Interviewer: The target is the addiction module toxin RelE from Phyllobacterium zundukense: MKQLKFLGDSIKRLRDFPAFARQDAGYQLDKVQRGEEPDDYKPMPSISRGVAEIRIWDDSGTYRLIYTAKMPDAVCVLSVFQKKTQTTRAQEIRLA

The starting nanobody, numbered sequentially along its chain, is: QVQLVESGGGLVQAGGSLRLSCAASGFTFSSYSMRWYRQAPGKEREWVAAILSSSDNTYYADSVKGRFTISRDNAKNTVYLQMNSLKPEDTAVYYCNVIVKVDDDTGDNYWGQGTQVTVSA

The two are predicted to dock like this:
């Protein structure tokens, strides 16, 4: 099981996630530490080979963790941020 | 059209139990994580529990761990919240929630109309 390392302010940003997003991020990173793939991720070869992005979907927005697991004994979280591009579709078509 | 309809709320004494249901339609239920939120009067809506599209992966807010259990039945397109050892501070409107992905950056966020849970001392 690989160690988990956080660069820069990434751990502080992760701790500021809403509770659901923080728990989901921890679960997905634990999977990567065990050599599994996250449930929702995208390889980011434009940044560097072996870099990928975990995508966490929360009601407050979408959260992203940029990480690499190419090192034999570590998973490095390089960047953590929120995208605020969610749309909300309410079920009040019934005039509530 | 995505619809979420909560039911099972009511009045219960402290220490009692309730089971909430959320019937879902208009999307591929088994492909999406489902969430419960609650909102007490005068407070912001807060996350309570989540179940990932895999039924083995469940998350809970600290305030409900050990007392609430989320589950799902993909054949019935229904998510449940079993609430045990209820406390007056659990009094709130409970909402079912799903985020349906549109593209890599965008999801449509859907809510039910909620079901009232009132826990008397």
């Amino acid at each position: 099981m690989k160690q988990l390392k956080f660069l820069g302010d990434s751990i502080k940003r992760l701790r500021d996630f809403p509770a659901f997003a923080r728990q989901d991020a921890g679960y997905q990173l634990d999977k990567v530490q065990r050599g599994e793939e996250p449930d929702d991720y995208k390889p980011m070869p434009s940044i560097s080979r072996g870099v990928a992005e975990i995508r966490i979907w929360d009601d407050s927005g979408t959260y992203r963790l940029i990480y690499t697991a190419k090192m034999p004994d570590a998973v490095c979280v390089l960047s953590v941020f929120q995208k605020k591009t969610q749309t909300t579709r309410a079920q009040e078509i019934r005039l509530a | 059209q995505v619809q979420l309809v909560e039911s099972g709320g009511g009045l219960v004494q402290a220490g009692g139990s309730l089971r909430l249901s959320c019937a879902a339609s208009g999307f591929t239920f088994s492909s999406y994580s489902m969430r419960w939120y609650r909102q007490a009067p005068g407070k912001e809506r807060e996350w309570v529990a989540a179940i990932l599209s895999s039924s083995d992966n469940t998350y809970y807010a600290d305030s409900v761990k050990g007392r609430f259990t989320i589950s799902r039945d993909n054949a019935k397109n229904t998510v449940y919240l079993q609430m045990n050892s209820l406390k007056p501070e659990d009094t709130a409107v409970y909402y079912c929630n799903v985020i349906v992905k549109v593209d890599d950056d965008t999801g449509d966020n859907y809510w039910g109309q909620g079901t009232q849970v009132t826990v008397s001392a």

Designer: All structures and binding changes here are computed predictions, with nothing measured in the lab.

Interviewer: Is Gly107→Ala, in the binder's CDR3, bad news for predicted binding?

Designer: Yes, it's bad news. Glycine only grazes the target's Trp57, Gln86 and Thr87. Alanine rests against Trp57, but the binder's Lys101 ends up near the target's Arg55, a like charge. The loop may need glycine's flexibility or small size. The start remains the working design.

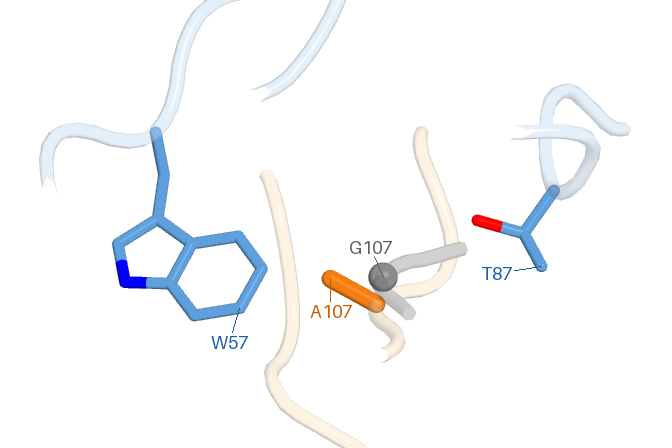
Gly107→Ala beside Trp57 and Thr87, with the old side chain in gray, the new in orange and target residues in blue. These views use one predicted model apiece and draw its polar contacts as dashes; the text follows the consensus of the predictions, so the two can differ.

Interviewer: How would you classify the predicted effect of Asp103→Lys/Gly107→Ile on binding?

Designer: Greatly decreased. Both CDR3 residues originally just brush the target's Trp57, and this candidate has no reliable placement on the target. It reverses a charge and adds bulk together, so I can't separate the two.

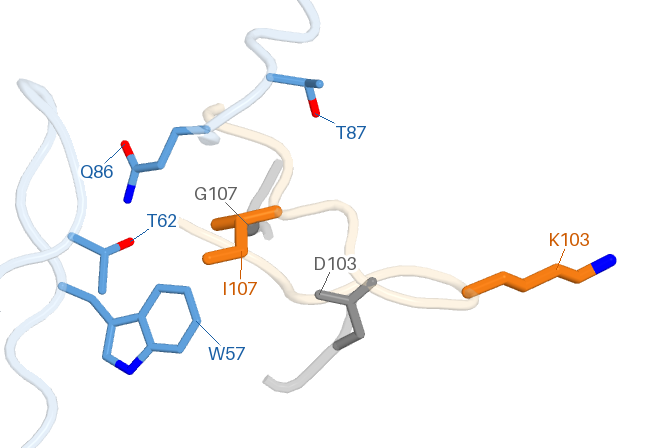
Asp103→Lys/Gly107→Ile overlaid on the earlier pose, with the target's Trp57, Thr62, Gln86 and Thr87.

Interviewer: Tighter or looser predicted binding after Asn109→Phe/Tyr110→Phe, also in CDR3?

Designer: Much looser. Asn109 hydrogen-bonds to the backbone of the target's Asp59 and Arg89, while Tyr110 lies against Arg89. Phe109 merely leans on the target's Asp58 and Asp59, Phe110 finds no lasting contact, and the binder's Trp111 leaves Asp59. Greasy rings seem a poor trade on this charged surface.

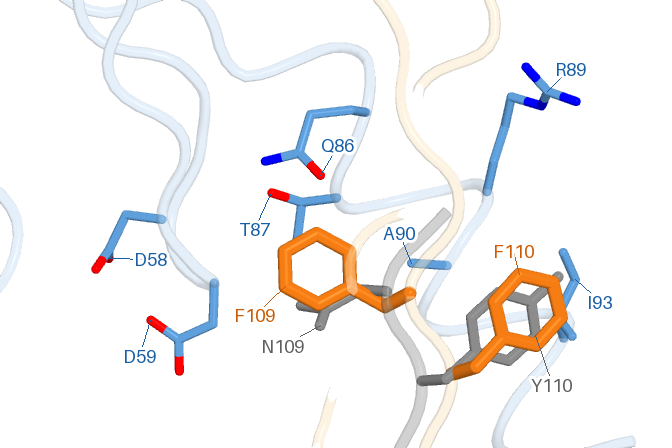
Asn109→Phe/Tyr110→Phe with the target's Asp58, Asp59 and Arg89.

Interviewer: Does Tyr59→Trp/Asp104→Tyr hurt predicted binding?

Designer: Yes, badly. In CDR2, tryptophan keeps tyrosine's contacts along the target's helix but loses the hydrogen bond to Asp24. In CDR3, Tyr104 swaps salt bridges with the target's Lys42 and Arg55 for packing against them and a hydrogen bond to Glu53. This candidate alone can't apportion the loss.

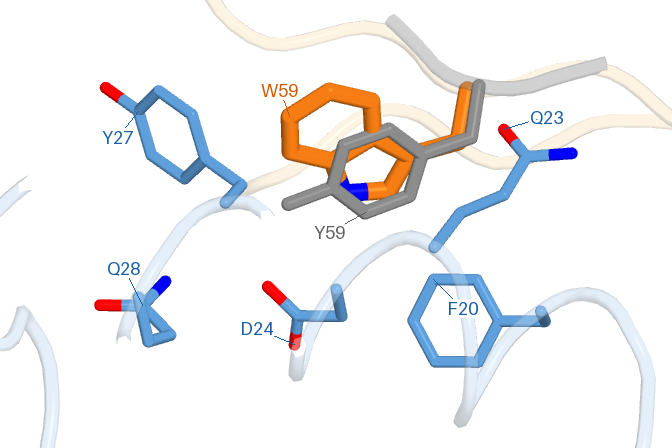
Tyr59→Trp with the target's Phe20, Gln23, Asp24 and Tyr27.

Interviewer: Is binding predicted to be increased, decreased or unchanged with Asp104→Lys?

Designer: Sharply decreased. Aspartate pairs with the target's Lys42 and Arg55, and with lysine there is no dependable pose. Bringing a positive charge to that positive patch probably causes repulsion.

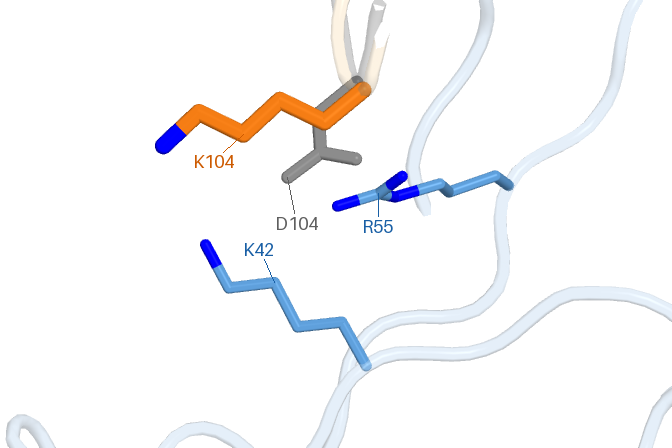
Asp104→Lys with the target's Lys42 and Arg55.

Interviewer: Should we expect a tighter or looser hold from Lys101→Arg/Tyr110→Leu in CDR3?

Designer: Far looser. Arginine preserves lysine's salt bridge to the target's Asp40 and its contact with Trp57, but Leu110 gives up tyrosine's contact with Arg89. Elsewhere, the binder's Tyr37 and Tyr59 lose hydrogen bonds while Asn109 gains one. Either edit could be responsible.

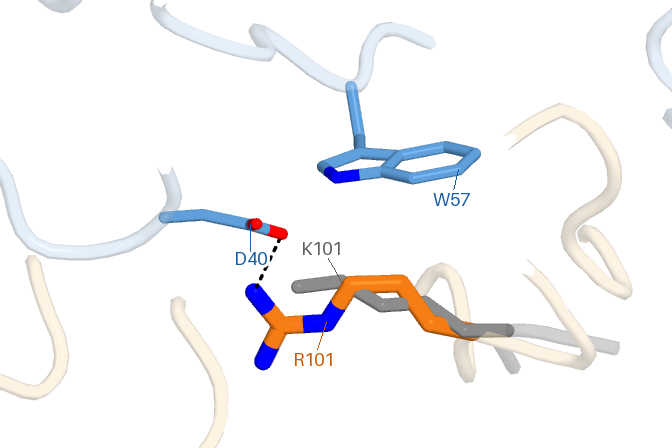
Lys101→Arg with the target's Asp40 and Trp57.

Interviewer: Is Ser33→Asn, in CDR1, bad news for modelled binding?

Designer: No, it's good news, and this candidate becomes the working design. Neither residue touches the target consistently, so the contacts don't explain the gain.

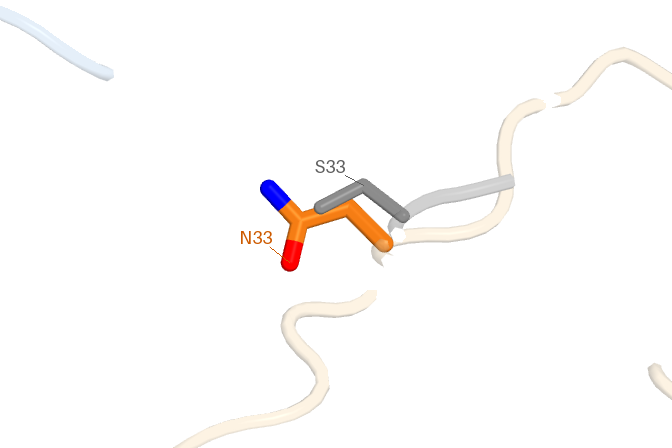
Ser33→Asn, with no target residue near enough to be drawn.

Interviewer: Classify the expected effect of Asp103→Glu/Asp105→Met on binding.

Designer: Strongly decreased, with no trustworthy pose. Asp103 hardly meets the target, whereas Asp105 forms salt bridges with its Arg64 and Lys83. Methionine cannot supply those, though lengthening residue 103 may also matter.

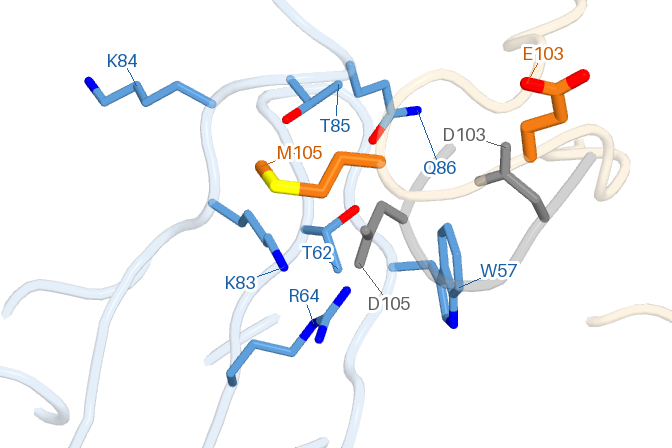
Asp103→Glu/Asp105→Met superimposed on the earlier pose, with the target's Trp57, Arg64 and Lys83.

Interviewer: Tighter or looser in the prediction after Arg35→Tyr, in CDR1?

Designer: Looser. Tyrosine retains arginine's contact with the target's Phe20 and its hydrogen bond to the Trp57 backbone, but loses the salt bridge to Asp58. The binder's Leu52 also comes away from the target's Tyr27. The long, rigid side chain may fit awkwardly here.

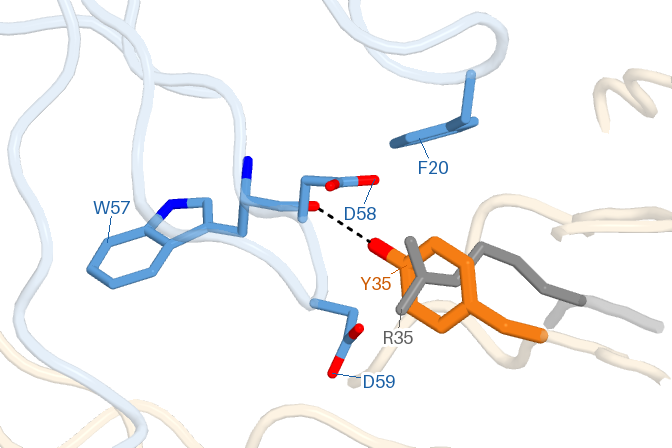
Arg35→Tyr with the target's Phe20, Trp57 and Asp58.

Interviewer: Would Asp105→Ser/Gly107→Leu be expected to harm binding?

Designer: Yes, severely, and the binder's placement becomes uncertain. Serine removes the charge that pairs with the target's Arg64 and Lys83, while leucine adds bulk where glycine skims Trp57. Both are plausible causes.

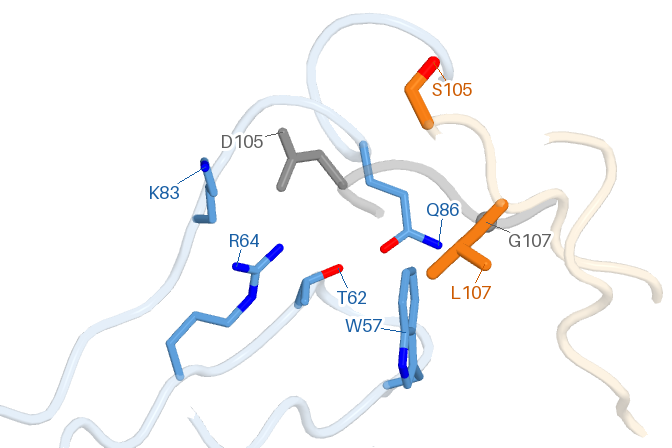
Asp105→Ser/Gly107→Leu laid over the earlier pose, with the target's Trp57, Arg64 and Lys83.

Interviewer: For Leu52→Ile in CDR2, is predicted binding increased, decreased or unchanged?

Designer: Greatly decreased. Leucine sits against the target's Tyr27, while isoleucine touches Phe20 instead, and the binder's Arg35 stops packing against the target's Asp58. The two are equally large and greasy, so shape is the likely issue: isoleucine branches closer to the backbone.

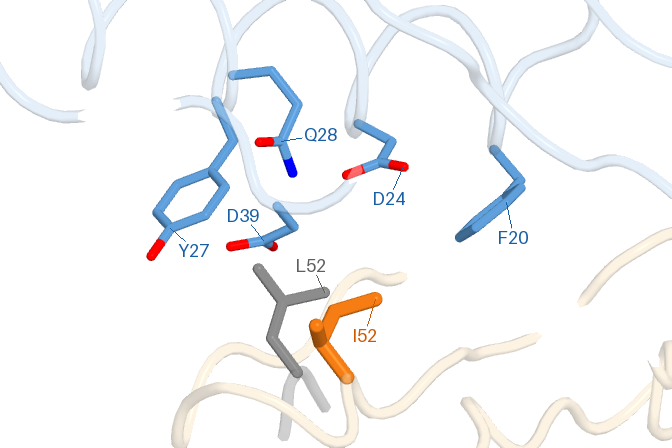
Leu52→Ile with the target's Phe20 and Tyr27.

Interviewer: Does Arg35→His/Val100→Ile make predicted binding tighter or looser?

Designer: Tighter, and both edits join the working design. Histidine keeps the contact with the target's Phe20 but drops the bonds to Trp57 and Asp58. The hydrogen bond to the target's Asp59 passes from the binder's Tyr37 to Asn109. Residue 100, in CDR3, has no steady contact either way. The contacts don't account for the gain, and neither edit can claim it alone.

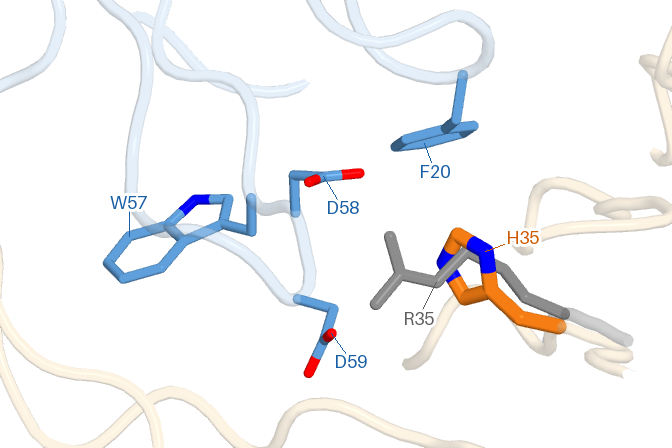
Arg35→His with the target's Phe20, Trp57, Asp58 and Asp59.

Interviewer: Is Tyr59→Trp by itself bad news for predicted binding?

Designer: Yes, it is. Tryptophan still covers the target's Phe20, Gln23 and Tyr27, but loses Asp24, despite new contacts from the binder's Leu52 and Asn57. That hydrogen bond disappears in both tryptophan candidates, suggesting that tyrosine's hydroxyl matters.

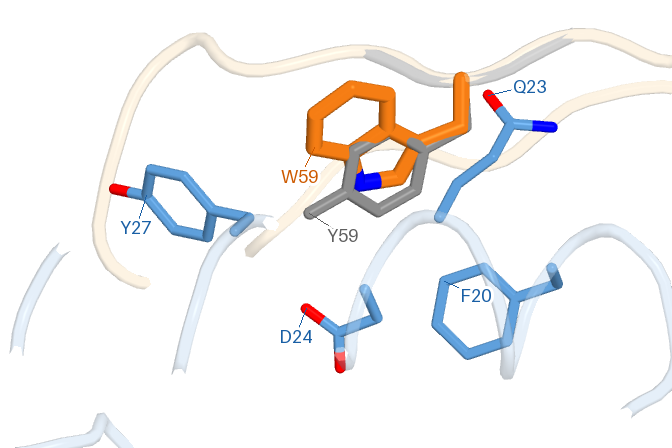
Tyr59→Trp with the target's Phe20, Gln23, Asp24 and Tyr27, the old binder overlaid on the new pose.

Interviewer: And how would you classify Asp104→Tyr by itself?

Designer: Predicted binding is about unchanged, so the working design keeps aspartate. The salt bridges go, but tyrosine lies against the target's Lys42, Arg55 and Arg64 and hydrogen-bonds to Glu53. Aromatic rings sit well against positive side chains, which may compensate. A negative charge therefore looks optional here.

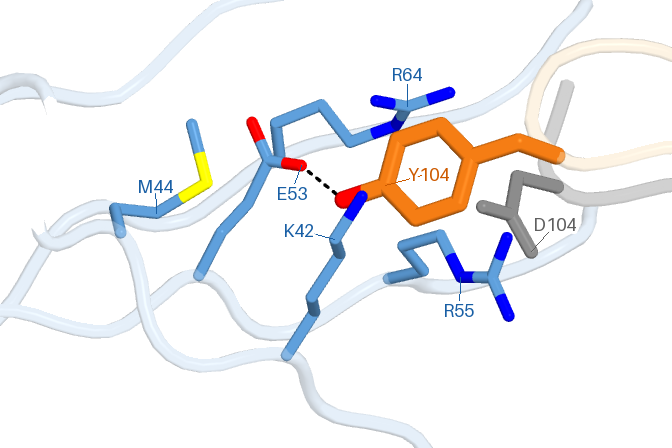
Asp104→Tyr with the target's Lys42, Glu53, Arg55 and Arg64.

Interviewer: Tighter or looser modelled binding after Leu52→Val?

Designer: Looser. Valine loses the target's Tyr27 and only grazes Asp39. Like isoleucine, it branches near the backbone, and apparently neither reaches the ring as leucine does.

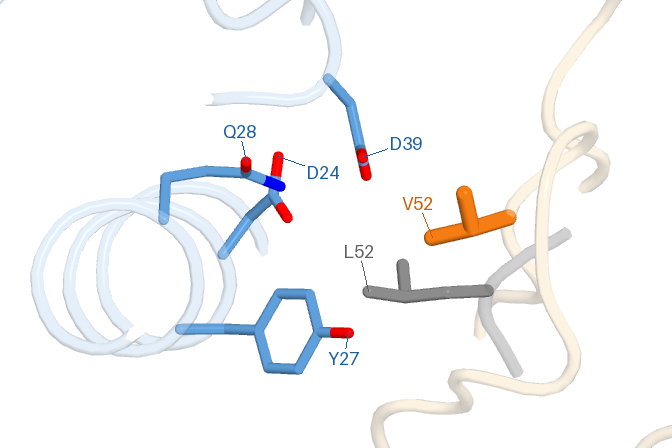
Leu52→Val with the target's Tyr27 and Asp39.

Interviewer: Does Ser55→Asp, in CDR2, set predicted binding back?

Designer: No, it improves it, and the working design takes it on. Serine already hydrogen-bonds to the target's Tyr27. Aspartate keeps that bond and also packs against the residue, so a stronger acceptor with more reach may be what helps.

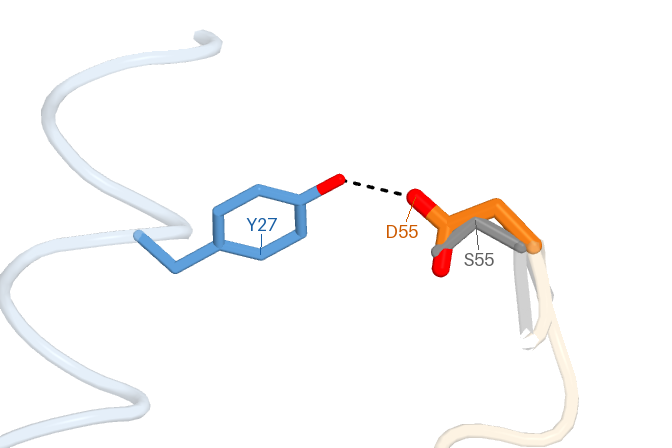
Ser55→Asp with the target's Tyr27, the old binder superimposed on the new pose.

Interviewer: What is the predicted effect of Asn33→Ser/Asp55→Ser: increased, decreased or unchanged binding?

Designer: Decreased. Ser55 now barely reaches the target's Tyr27, and Ser33 lacks asparagine's faint contact with Phe20. Reverting both together can't tell us each one's share, but it agrees with their earlier separate gains.

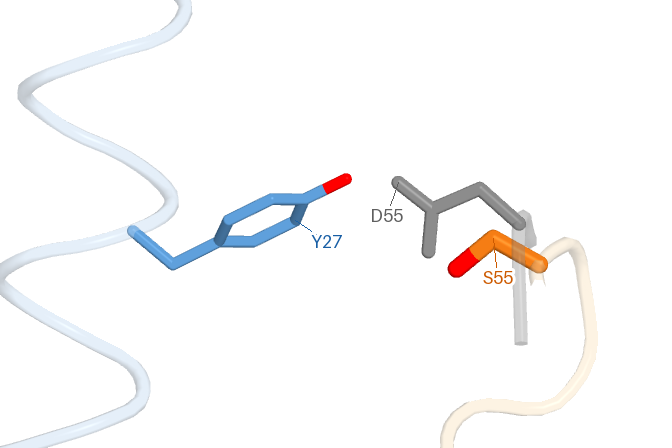
Asp55→Ser with the target's Tyr27.

Interviewer: Is Asp55→Gly expected to bind more tightly or more loosely?

Designer: More loosely. With no side chain, both the hydrogen bond and the packing against the target's Tyr27 vanish. That supports a direct role for aspartate, although glycine may also make the loop floppier.

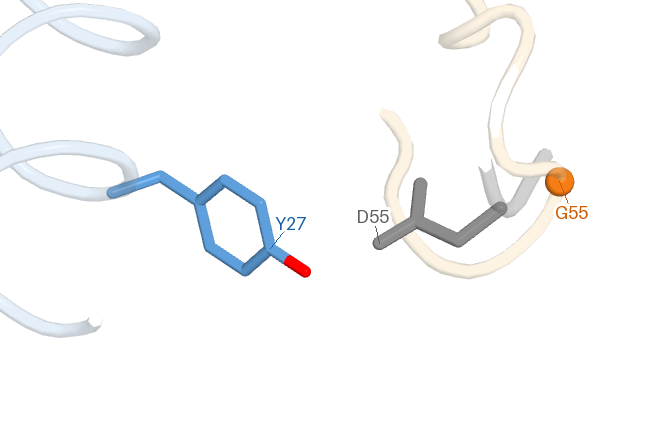
Asp55→Gly with the target's Tyr27.

Interviewer: Is Asp103→Met bad news for predicted binding?

Designer: Yes, very bad, and no credible pose emerges. Aspartate scarcely touches the target's Trp57, so direct contacts don't explain it. It may help shape CDR3, since the lysine and glutamate candidates also lose the pose, though each carries a second edit.

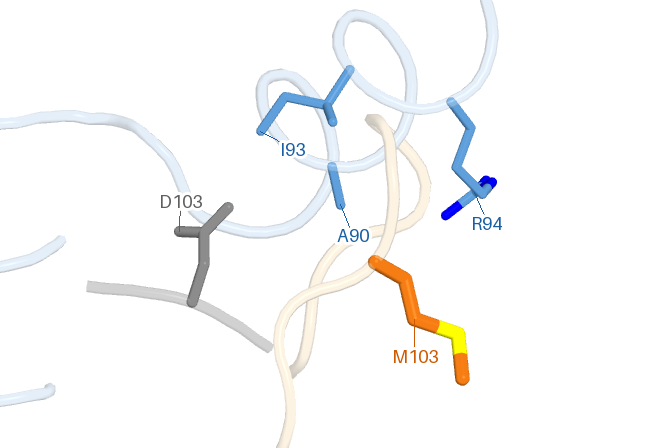
Asp103→Met laid onto the earlier pose, with the target's Ala90, Ile93 and Arg94.

Interviewer: Which design comes out best overall?

Designer: The one carrying Ser33→Asn/Arg35→His/Ser55→Asp/Val100→Ile. It is predicted to bind far better than the start, with a confidently modelled interface. Its sequence is: QVQLVESGGGLVQAGGSLRLSCAASGFTFSSYNMHWYRQAPGKEREWVAAILSSDDNTYYADSVKGRFTISRDNAKNTVYLQMNSLKPEDTAVYYCNVIIKVDDDTGDNYWGQGTQVTVSA

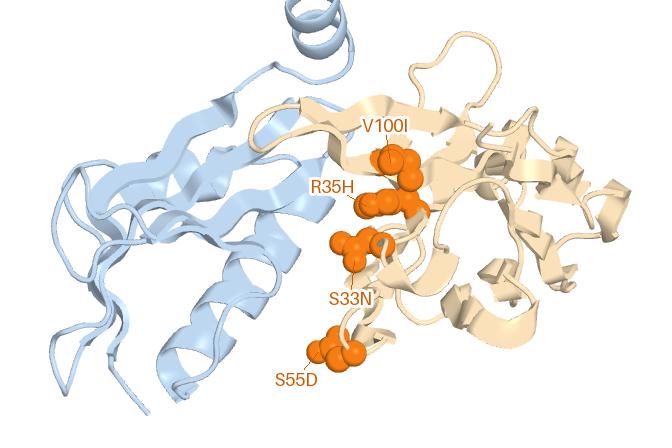
The final complex, with the target in pale blue, the binder in pale orange and the changed side chains as orange spheres.

Interviewer: What does this target want from a binder?

Designer: The predictions favor close coverage of its helical face. The binder's His35, Trp47, Ala50 and Tyr59 gather around the target's Phe20, while Leu52, Asp55 and Asn57 meet its Tyr27. Position 52 prefers leucine's shape, 55 a hydrogen-bond acceptor that also packs, and 59 a tyrosine whose hydroxyl reaches the target's Asp24.

In CDR3, they favor matching the target's charges: Lys101 with its Asp40, Asp104 with its Lys42 and Arg55, and Asp105 with its Arg64, Lys83 and Arg89. Tyrosine is also tolerated at 104. The binder's Ile99 rests on the target's Trp57, and Asn109 hydrogen-bonds to its Asp59. Asn33, Asp103 and Gly107 are worth keeping despite little direct contact, as is Ile100 alongside His35.

The predictions argue against lysine at binder position 104, tyrosine at 35, tryptophan at 59, isoleucine or valine at 52, glycine at 55, methionine at 103 and added bulk at 107. Replacing Asp105, Asn109 or Tyr110 also looks risky, though that evidence comes only from paired edits.